Editing a nanobody against mouse three prime repair exonuclease 2

The surface this nanobody covers is formed by two helical stretches of the target, the loops that follow them and the tip of the amino terminus. It mixes nonpolar patches with charged side chains and exposed backbone. The target is three prime repair exonuclease 2 from the mouse, an enzyme that trims nucleotides from the 3′ ends of DNA.

Target sequence: MSEPPRAETFVFLDLEATGLPNMDPEIAEISLFAVHRSSLENPERDDSGSLVLPRVLDKLTLCMCPERPFTAKASEITGLSSESLMHCGKAGFNGAVVRTLQGFLSRQEGPICLVAHNGFDYDFPLLCTELQRLGAHLPQDTVCLDTLPALRGLDRAHSHGTRAQGRKSYSLASLFHRYFQAEPSAAHSAEGDVHTLLLIFLHRAPELLAWADEQARSWAHIEPMYVPPDGPSLEA

Starting nanobody: QLQLVESGGGLVQAGGSMRLSCAASGTLRDFIMGWHRQAPGKQRELVAKIFLGIIIYDDSVKGRFTISRDNTKNTVYLQMNSLKVEDTAVYYCAAERAVYDDDDYWGQGTQVTVSS

Folding the sequences together gives this model.
Amino acid sequence: MSEPPRAETFVFLDLEATGLPNMDPEIAEISLFAVHRSSLENPERDDSGSLVLPRVLDKLTLCMCPERPFTAKASEITGLSSESLMHCGKAGFNGAVVRTLQGFLSRQEGPICLVAHNGFDYDFPLLCTELQRLGAHLPQDTVCLDTLPALRGLDRAHSHGTRAQGRKSYSLASLFHRYFQAEPSAAHSAEGDVHTLLLIFLHRAPELLAWADEQARSWAHIEPMYVPPDGPSLEA
Amino acid sequence: QLQLVESGGGLVQAGGSMRLSCAASGTLRDFIMGWHRQAPGKQRELVAKIFLGIIIYDDSVKGRFTISRDNTKNTVYLQMNSLKVEDTAVYYCAAERAVYDDDDYWGQGTQVTVSS
Repeated sequence: MSEPPRAETFVFLDLEATGLPNMDPEIAEISLFAVHRSSLENPERDDSGSLVLPRVLDKLTLCMCPERPFTAKASEITGLSSESLMHCGKAGFNGAVVRTLQGFLSRQEGPICLVAHNGFDYDFPLLCTELQRLGAHLPQDTVCLDTLPALRGLDRAHSHGTRAQGRKSYSLASLFHRYFQAEPSAAHSAEGDVHTLLLIFLHRAPELLAWADEQARSWAHIEPMYVPPDGPSLEA
Repeated sequence: QLQLVESGGGLVQAGGSMRLSCAASGTLRDFIMGWHRQAPGKQRELVAKIFLGIIIYDDSVKGRFTISRDNTKNTVYLQMNSLKVEDTAVYYCAAERAVYDDDDYWGQGTQVTVSS
């Protein structure tokens, strides 16, 4: 397909998990903010002129207890552990999580564009792995946008002849500092990182919407991060 | 492998106009498309580039040259007006992937000669 469908709702997401891709990680926290295209086209500002999140905003943030252990670094960074998640009675990424995610998405005007930072290398493959393990699907016309390569490509298109553009950091913290001359609040949680990502997106919204309309990839083309083992049915 | 073929070059009087075309063997969707030129004894320099409505011109051609693209024909154009003798060069079409640090794709070039 030469052009993806034009998304009407953008769902910003971030995952916290047990480790790096080579460790076959499992999701421990997921956060989603659903924002209608019109709110991205017409960003809201407070009295000082600073960007704020849209007033019409659906949020979903869930913790879940993975079966695989956290690496020490992942636990330190996220502040999550199997012990704390089990103590709070959290089950894993199961049928209840899937039904909750599907319900959240089903109330949004489609087509949906999932948005994640570094999402093609981490969030989208990992979510795909968890959904595939349970035989679950997203709507057929769902598309994906990774803000990391998108912002790098947009900056490259603005520059005169430099191929060294990739030496800048495009981490969420670096982008936030570059755009807002401040440090992001509530870093290292899924919801905090989604909040930061949405503000970054709003700062570059005209170009990122144009990128999505031409460059977004079909969710159907996302491959799982690893081959999931057979999982329980969705009726868990 | 993307292939680029330039056409439309030739001889023109100073003050005249000329349109260059670059036909691509495949989709331009993922590419920042550009025109570069190389005068005898000089290094190749960017003339103009285009991606997703972002257009950049070298200062020496701003206001005189216009880059455009037609995605349905996989073709990029360079409209050159008010030509000067200093515009004499081989003009190359180039395609740079927006996301990856792959090697660029280049056409073989078309000669533009501006006589006084």

Residues are numbered sequentially along each chain, not by an antibody scheme. Every structure and every change in binding described here is predicted, not measured.

All three of the binder's recognition loops, the CDRs, meet the target in the starting model. CDR1 reaches the target's Glu214 and Gln215, as well as its Arg156 and Ala157. CDR2 lays nonpolar side chains against the target's Ala157, His158 and Trp211. CDR3 surrounds the target's Arg156 with backbone hydrogen bonds and acidic side chains. Each step makes one edit to the best design so far and is judged against that design.

Step 1. The edit is alanine 98 to aspartate, in CDR3, and the bottom line is much poorer predicted binding. The binder's Ala98 hydrogen bonds through its backbone to the target's Arg156, whereas the aspartate variant cannot be placed reliably on the target. An acid near an arginine sounds attractive, but this spot may lack room for a larger group that prefers to stay hydrated. Alanine stays.

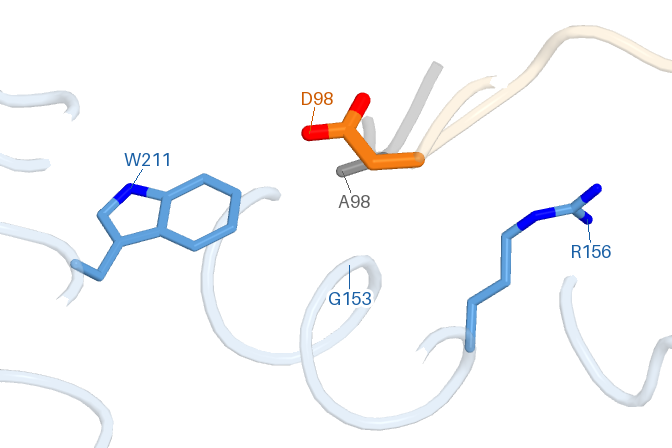
Alanine 98 to aspartate, with the old side chain in gray, the new one in orange and the target's Gly153, Arg156 and Trp211 in blue. Only one of the repeated predictions is pictured each time, with dashes for its possible hydrogen bonds; the text follows the consensus of the predictions, so the two can differ.

Step 2. Binding is examined for arginine 29 to lysine, in CDR1, and the predicted result is parity with the best design so far. The arginine hydrogen bonds to the backbone of the target's Ser2, Glu214 and Ala216, and of these lysine keeps only the bond to Glu214. Elsewhere, the binder's Leu46 gains contact with the target's His160, while the binder's Asp104 loses its salt bridge to the target's Arg163. The changes may offset each other or simply matter little. Arginine is retained.

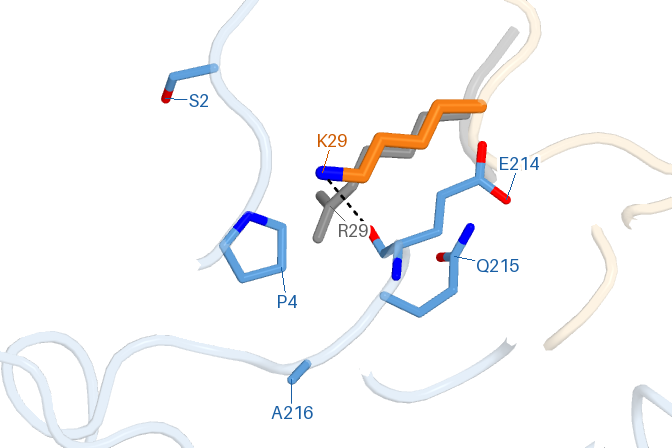
Arginine 29 to lysine, near the target's Ser2, Glu214, Gln215 and Ala216.

Step 3. Arginine 97 to tyrosine, in CDR3, appears inconsequential for predicted binding. Both residues hydrogen bond to the target's Arg156 through their own backbone, which probably explains why such different side chains are tolerated. The edit is not carried forward.

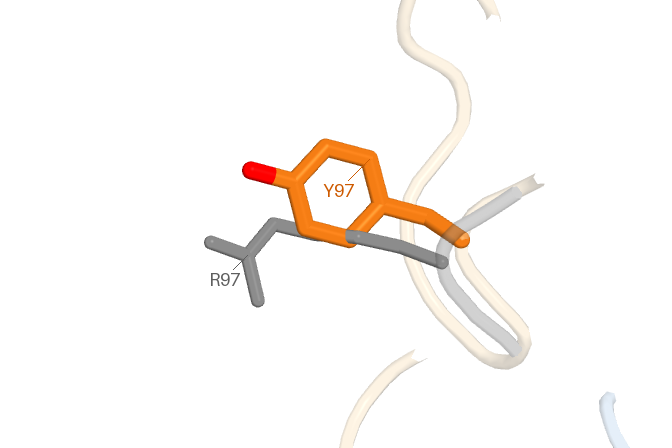
Arginine 97 to tyrosine, with no target residue close enough to be drawn.

Step 4. When you change the binder's arginine 29 to tyrosine, predicted affinity falls. Tyrosine keeps the backbone hydrogen bond and packing with the target's Gln215, but gives up the bonds to the target's Ser2, Glu214 and Ala216. Lysine sheds some of those without penalty, so the cost may lie in accommodating a bulky, rigid ring. The edit is dropped.

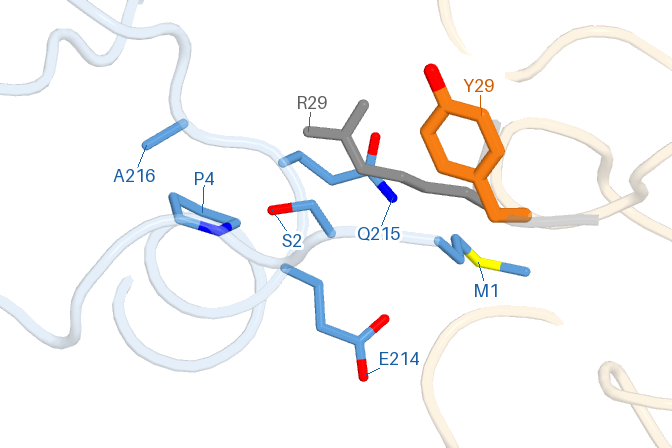
Arginine 29 to tyrosine, shown with the target's Met1, Ser2, Glu214, Gln215 and Ala216.

Step 5. For isoleucine 32 to aspartate, in CDR1, the expected effect on affinity is strongly detrimental. Isoleucine rests against the target's Arg156 and Ala157, and with aspartate the model finds no trustworthy bound arrangement. An arginine has a hydrocarbon stem as well as a charged tip, and that stem and the neighboring alanine plausibly call for a nonpolar partner. Isoleucine stays.

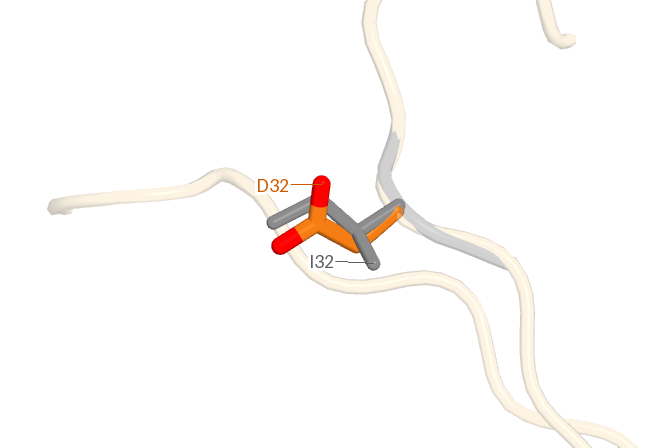
Isoleucine 32 to aspartate, with the old binder laid onto the new pose and no target residue near enough to be drawn.

Step 6. The bottom line on isoleucine 32 to valine is far poorer computed binding. Valine is nonpolar and only one carbon smaller, yet the binder's placement again becomes uncertain. This suggests that contact with the target's Arg156 and Ala157 depends on isoleucine's reach and shape as well as its greasiness. The starting design remains the best so far.

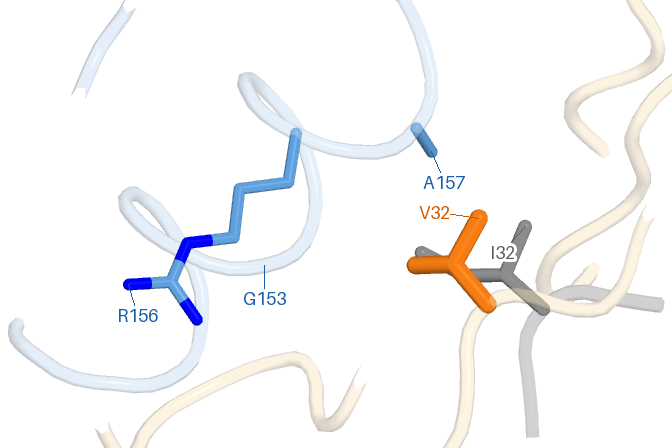
Isoleucine 32 to valine, beside the target's Gly153, Arg156 and Ala157.

Step 7. Examining tyrosine 100 to lysine, in CDR3, gives a slight predicted gain in binding over the best design so far. Either residue offers a backbone hydrogen bond to the target's Arg156, so the contacts do not explain the difference. A positive charge might suit the run of aspartates that follows in the binder's loop, though that is conjecture. Lys100 is carried forward.

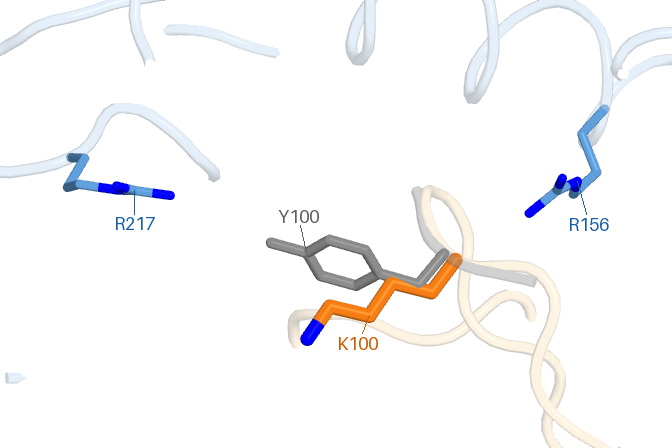
Tyrosine 100 to lysine, with the target's Arg156 and Arg217.

Step 8. Arginine 29 to lysine, now made alongside Lys100, appears to leave modelled binding about the same. In this background both residues hydrogen bond to the backbone of the target's Glu214, and both bond to and lie against its Gln215. The binder also gains contacts, from Ile54 to the target's Leu154 and from Asn71 to the target's Glu214, without evident benefit. Arginine stays.

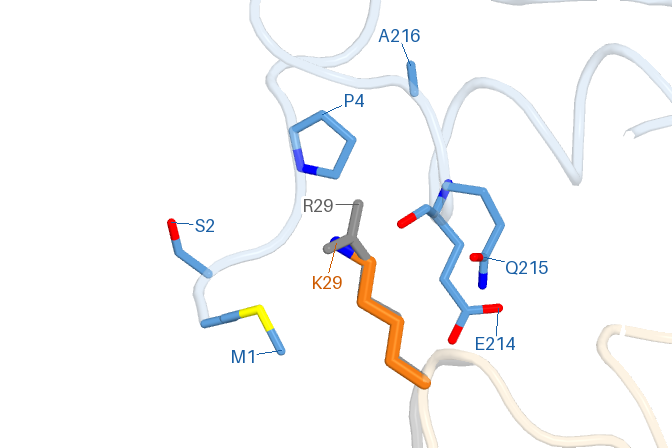
Arginine 29 to lysine, among the target's Met1, Ser2, Glu214, Gln215 and Ala216.

Step 9. When you change isoleucine 54 to valine in CDR2, computed affinity falls. Valine still touches the target's Ala157 and His158, as isoleucine does, and new contacts elsewhere do not make up the loss. The shorter side chain probably fills the space less completely: having the same neighbors does not guarantee the same fit. The edit is set aside.

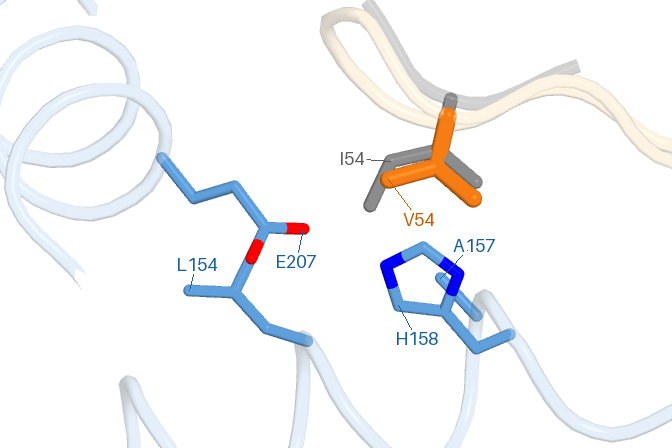
Isoleucine 54 to valine, with the target's Leu154, Ala157, His158 and Glu207.

Step 10. For glutamate 96 to threonine, in CDR3, essentially no effect on affinity is expected. Glutamate lies against the target's Arg156 and forms a salt bridge with it, while threonine only grazes it. The binder's Ala98 also loses its bond to that arginine. Added contacts from the binder's Lys49 and Ile54 may compensate, or the salt bridge may be worth little, as is common where water competes for the charges. Glutamate is kept.

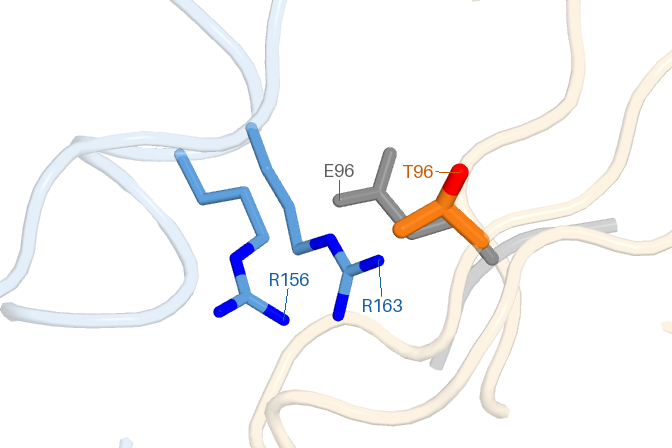
Glutamate 96 to threonine, near the target's Arg156 and Arg163.

Step 11. For alanine 98 to tyrosine, the bottom line is a large drop in predicted binding. Alanine's backbone bond to the target's Arg156 gives way to a complex too uncertain to interpret. An acid and an aromatic residue now fare alike here, which points to limited space more than to charge. Alanine is retained.

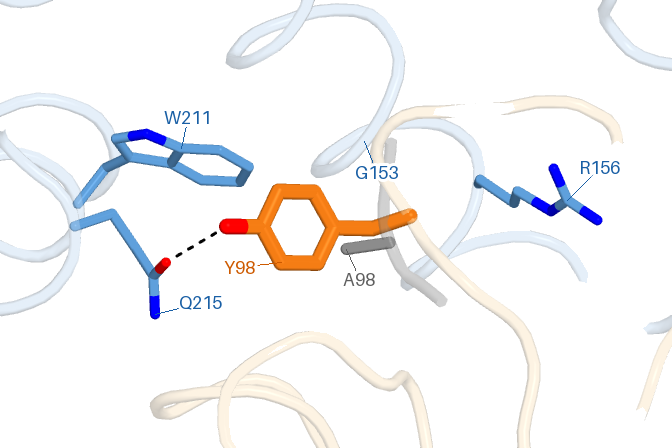
Alanine 98 to tyrosine, with the target's Gly153, Arg156, Trp211 and Gln215.

Step 12. Binding is examined for isoleucine 54 to tyrosine, and the prediction is a heavy loss relative to the best design so far. Isoleucine sits against the target's Ala157 and His158, but the tyrosine variant has no convincing docked position. Together with the valine result, this suggests a site with a narrow tolerance for size and shape. Isoleucine stays.

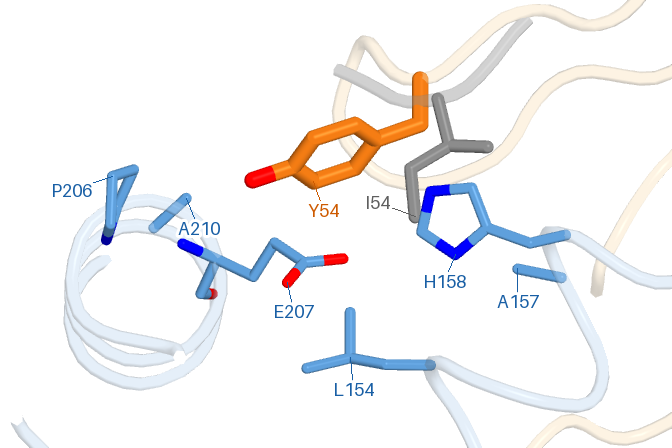
Isoleucine 54 to tyrosine, among the target's Leu154, Ala157, His158, Pro206, Glu207 and Ala210.

Step 13. Glutamate 96 to glutamine appears neutral for predicted binding. Glutamine has a similar shape without the charge, so it still rests on the target's Arg156 but forms no salt bridge. The binder's Asp101 loses its bridge to that arginine too. As with threonine, the inference is that a charge at position 96 is dispensable. The edit is not adopted.

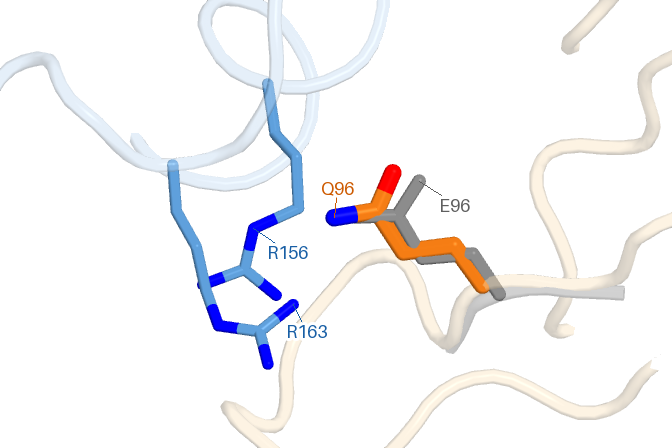
Glutamate 96 to glutamine, beside the target's Arg156 and Arg163.

Step 14. When you change glycine 53 to isoleucine in CDR2, predicted affinity rises. Glycine makes no lasting contact with the target, whereas isoleucine settles against the target's helical residues Pro206, Glu207 and Ala210. Next door, the binder's Ile54 adds contacts with the target's Leu154 and Glu207. Covering more nonpolar surface probably accounts for the gain, even though the binder's Asp101 loses its salt bridge to the target's Arg156. Ile53 is carried forward with Lys100.

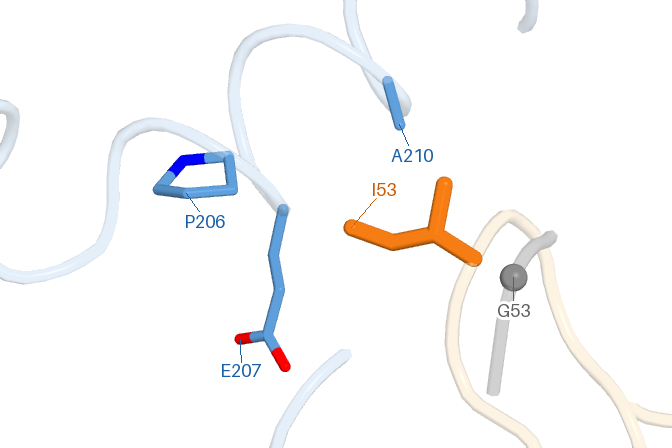
Glycine 53 to isoleucine, with the target's Pro206, Glu207 and Ala210.

Step 15. For arginine 97 to histidine, the computed effect on affinity is slightly beneficial. The backbone bond to the target's Arg156 persists, and the binder's Asp101 regains its salt bridge to that residue. Histidine may subtly adjust the loop. Removing the positive charge seems an incomplete explanation, since tyrosine also does so, without benefit, in the earlier background. His97 joins the best design so far.

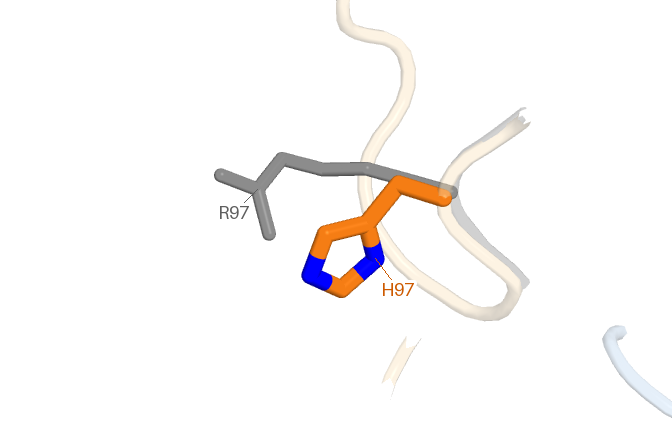
Arginine 97 to histidine, with no target residue lying close enough to be shown.

Step 16. The bottom line on isoleucine 54 to histidine is much weaker predicted binding. Isoleucine by now nestles among the target's Leu154, Ala157, His158 and Glu207, and with histidine no dependable complex emerges. Like tyrosine, histidine brings a flat ring with polar atoms to a place that seems to suit a branched aliphatic chain. The edit is discarded.

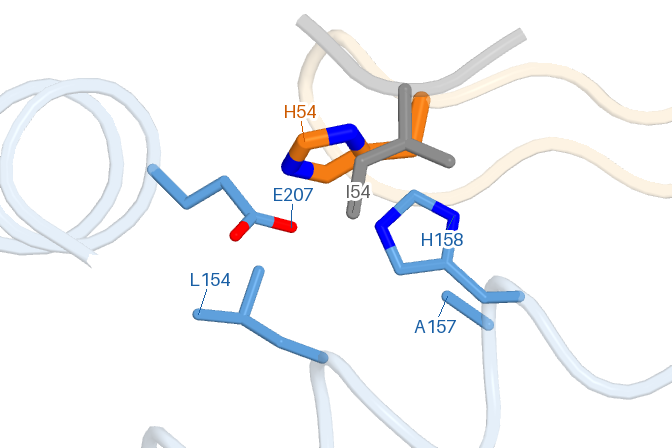
Isoleucine 54 to histidine, near the target's Leu154, Ala157, His158 and Glu207.

Step 17. Examining arginine 29 to threonine gives predicted binding on a par with the best design so far. Threonine loses the side-chain hydrogen bonds to the target's Ser2 and Glu214 but keeps its own backbone bond to the target's Gln215. Arginine's length and charge therefore seem optional, which supports bulk as the reason for tyrosine's penalty. Arginine remains.

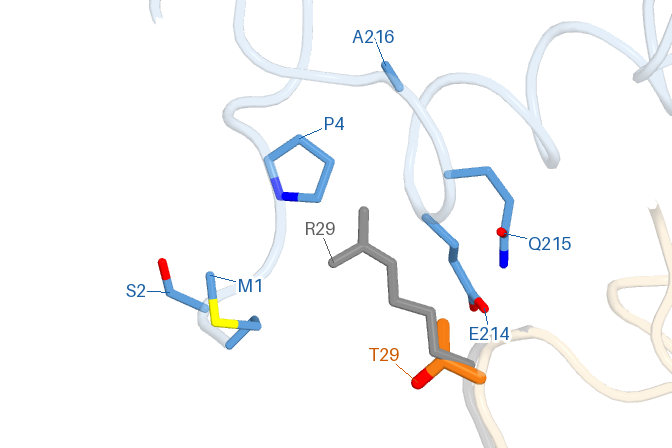
Arginine 29 to threonine, with the target's Met1, Ser2, Glu214, Gln215 and Ala216.

The best design overall is the one from step 15, combining glycine 53 to isoleucine, arginine 97 to histidine and tyrosine 100 to lysine. It is predicted to bind far better than the starting nanobody, and its interface is modelled with confidence.

Final nanobody: QLQLVESGGGLVQAGGSMRLSCAASGTLRDFIMGWHRQAPGKQRELVAKIFLIIIIYDDSVKGRFTISRDNTKNTVYLQMNSLKVEDTAVYYCAAEHAVKDDDDYWGQGTQVTVSS

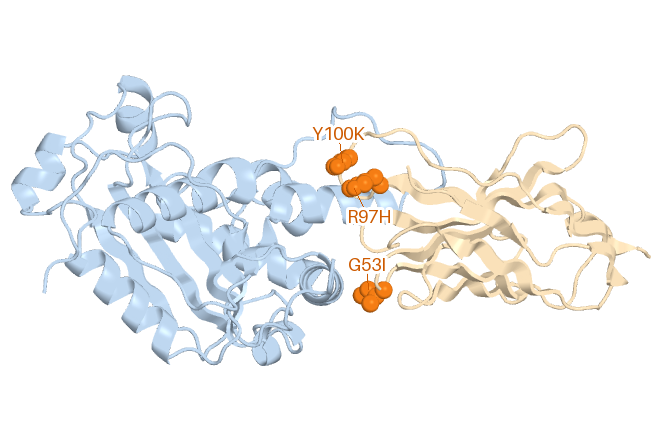
The whole final complex, with the target in pale blue, the binder in pale orange and the side chains that differ from the start as orange spheres.

Against this target, the predictions favor closely fitted nonpolar packing on the helices. Isoleucine is preferred at binder position 32, against the target's Arg156 and Ala157, and at position 54, against its Leu154, Ala157, His158 and Glu207. Isoleucine at binder position 53 extends the packing to the target's Pro206 and Ala210 and gives the clearest predicted gain. The binder's Phe51, Leu52 and Val99 cover the target's Trp211, although no edit tests them.

The predictions also favor a CDR3 that holds the target's Arg156 through the backbone of binder positions 97, 98 and 100, with a small alanine at 98 and slight preferences for histidine at 97 and lysine at 100. The charges at binder positions 29 and 96 appear replaceable. The changes to avoid in the binder are a larger residue at 98, a shorter or acidic one at 32, a shorter or ring-bearing one at 54, and tyrosine at 29.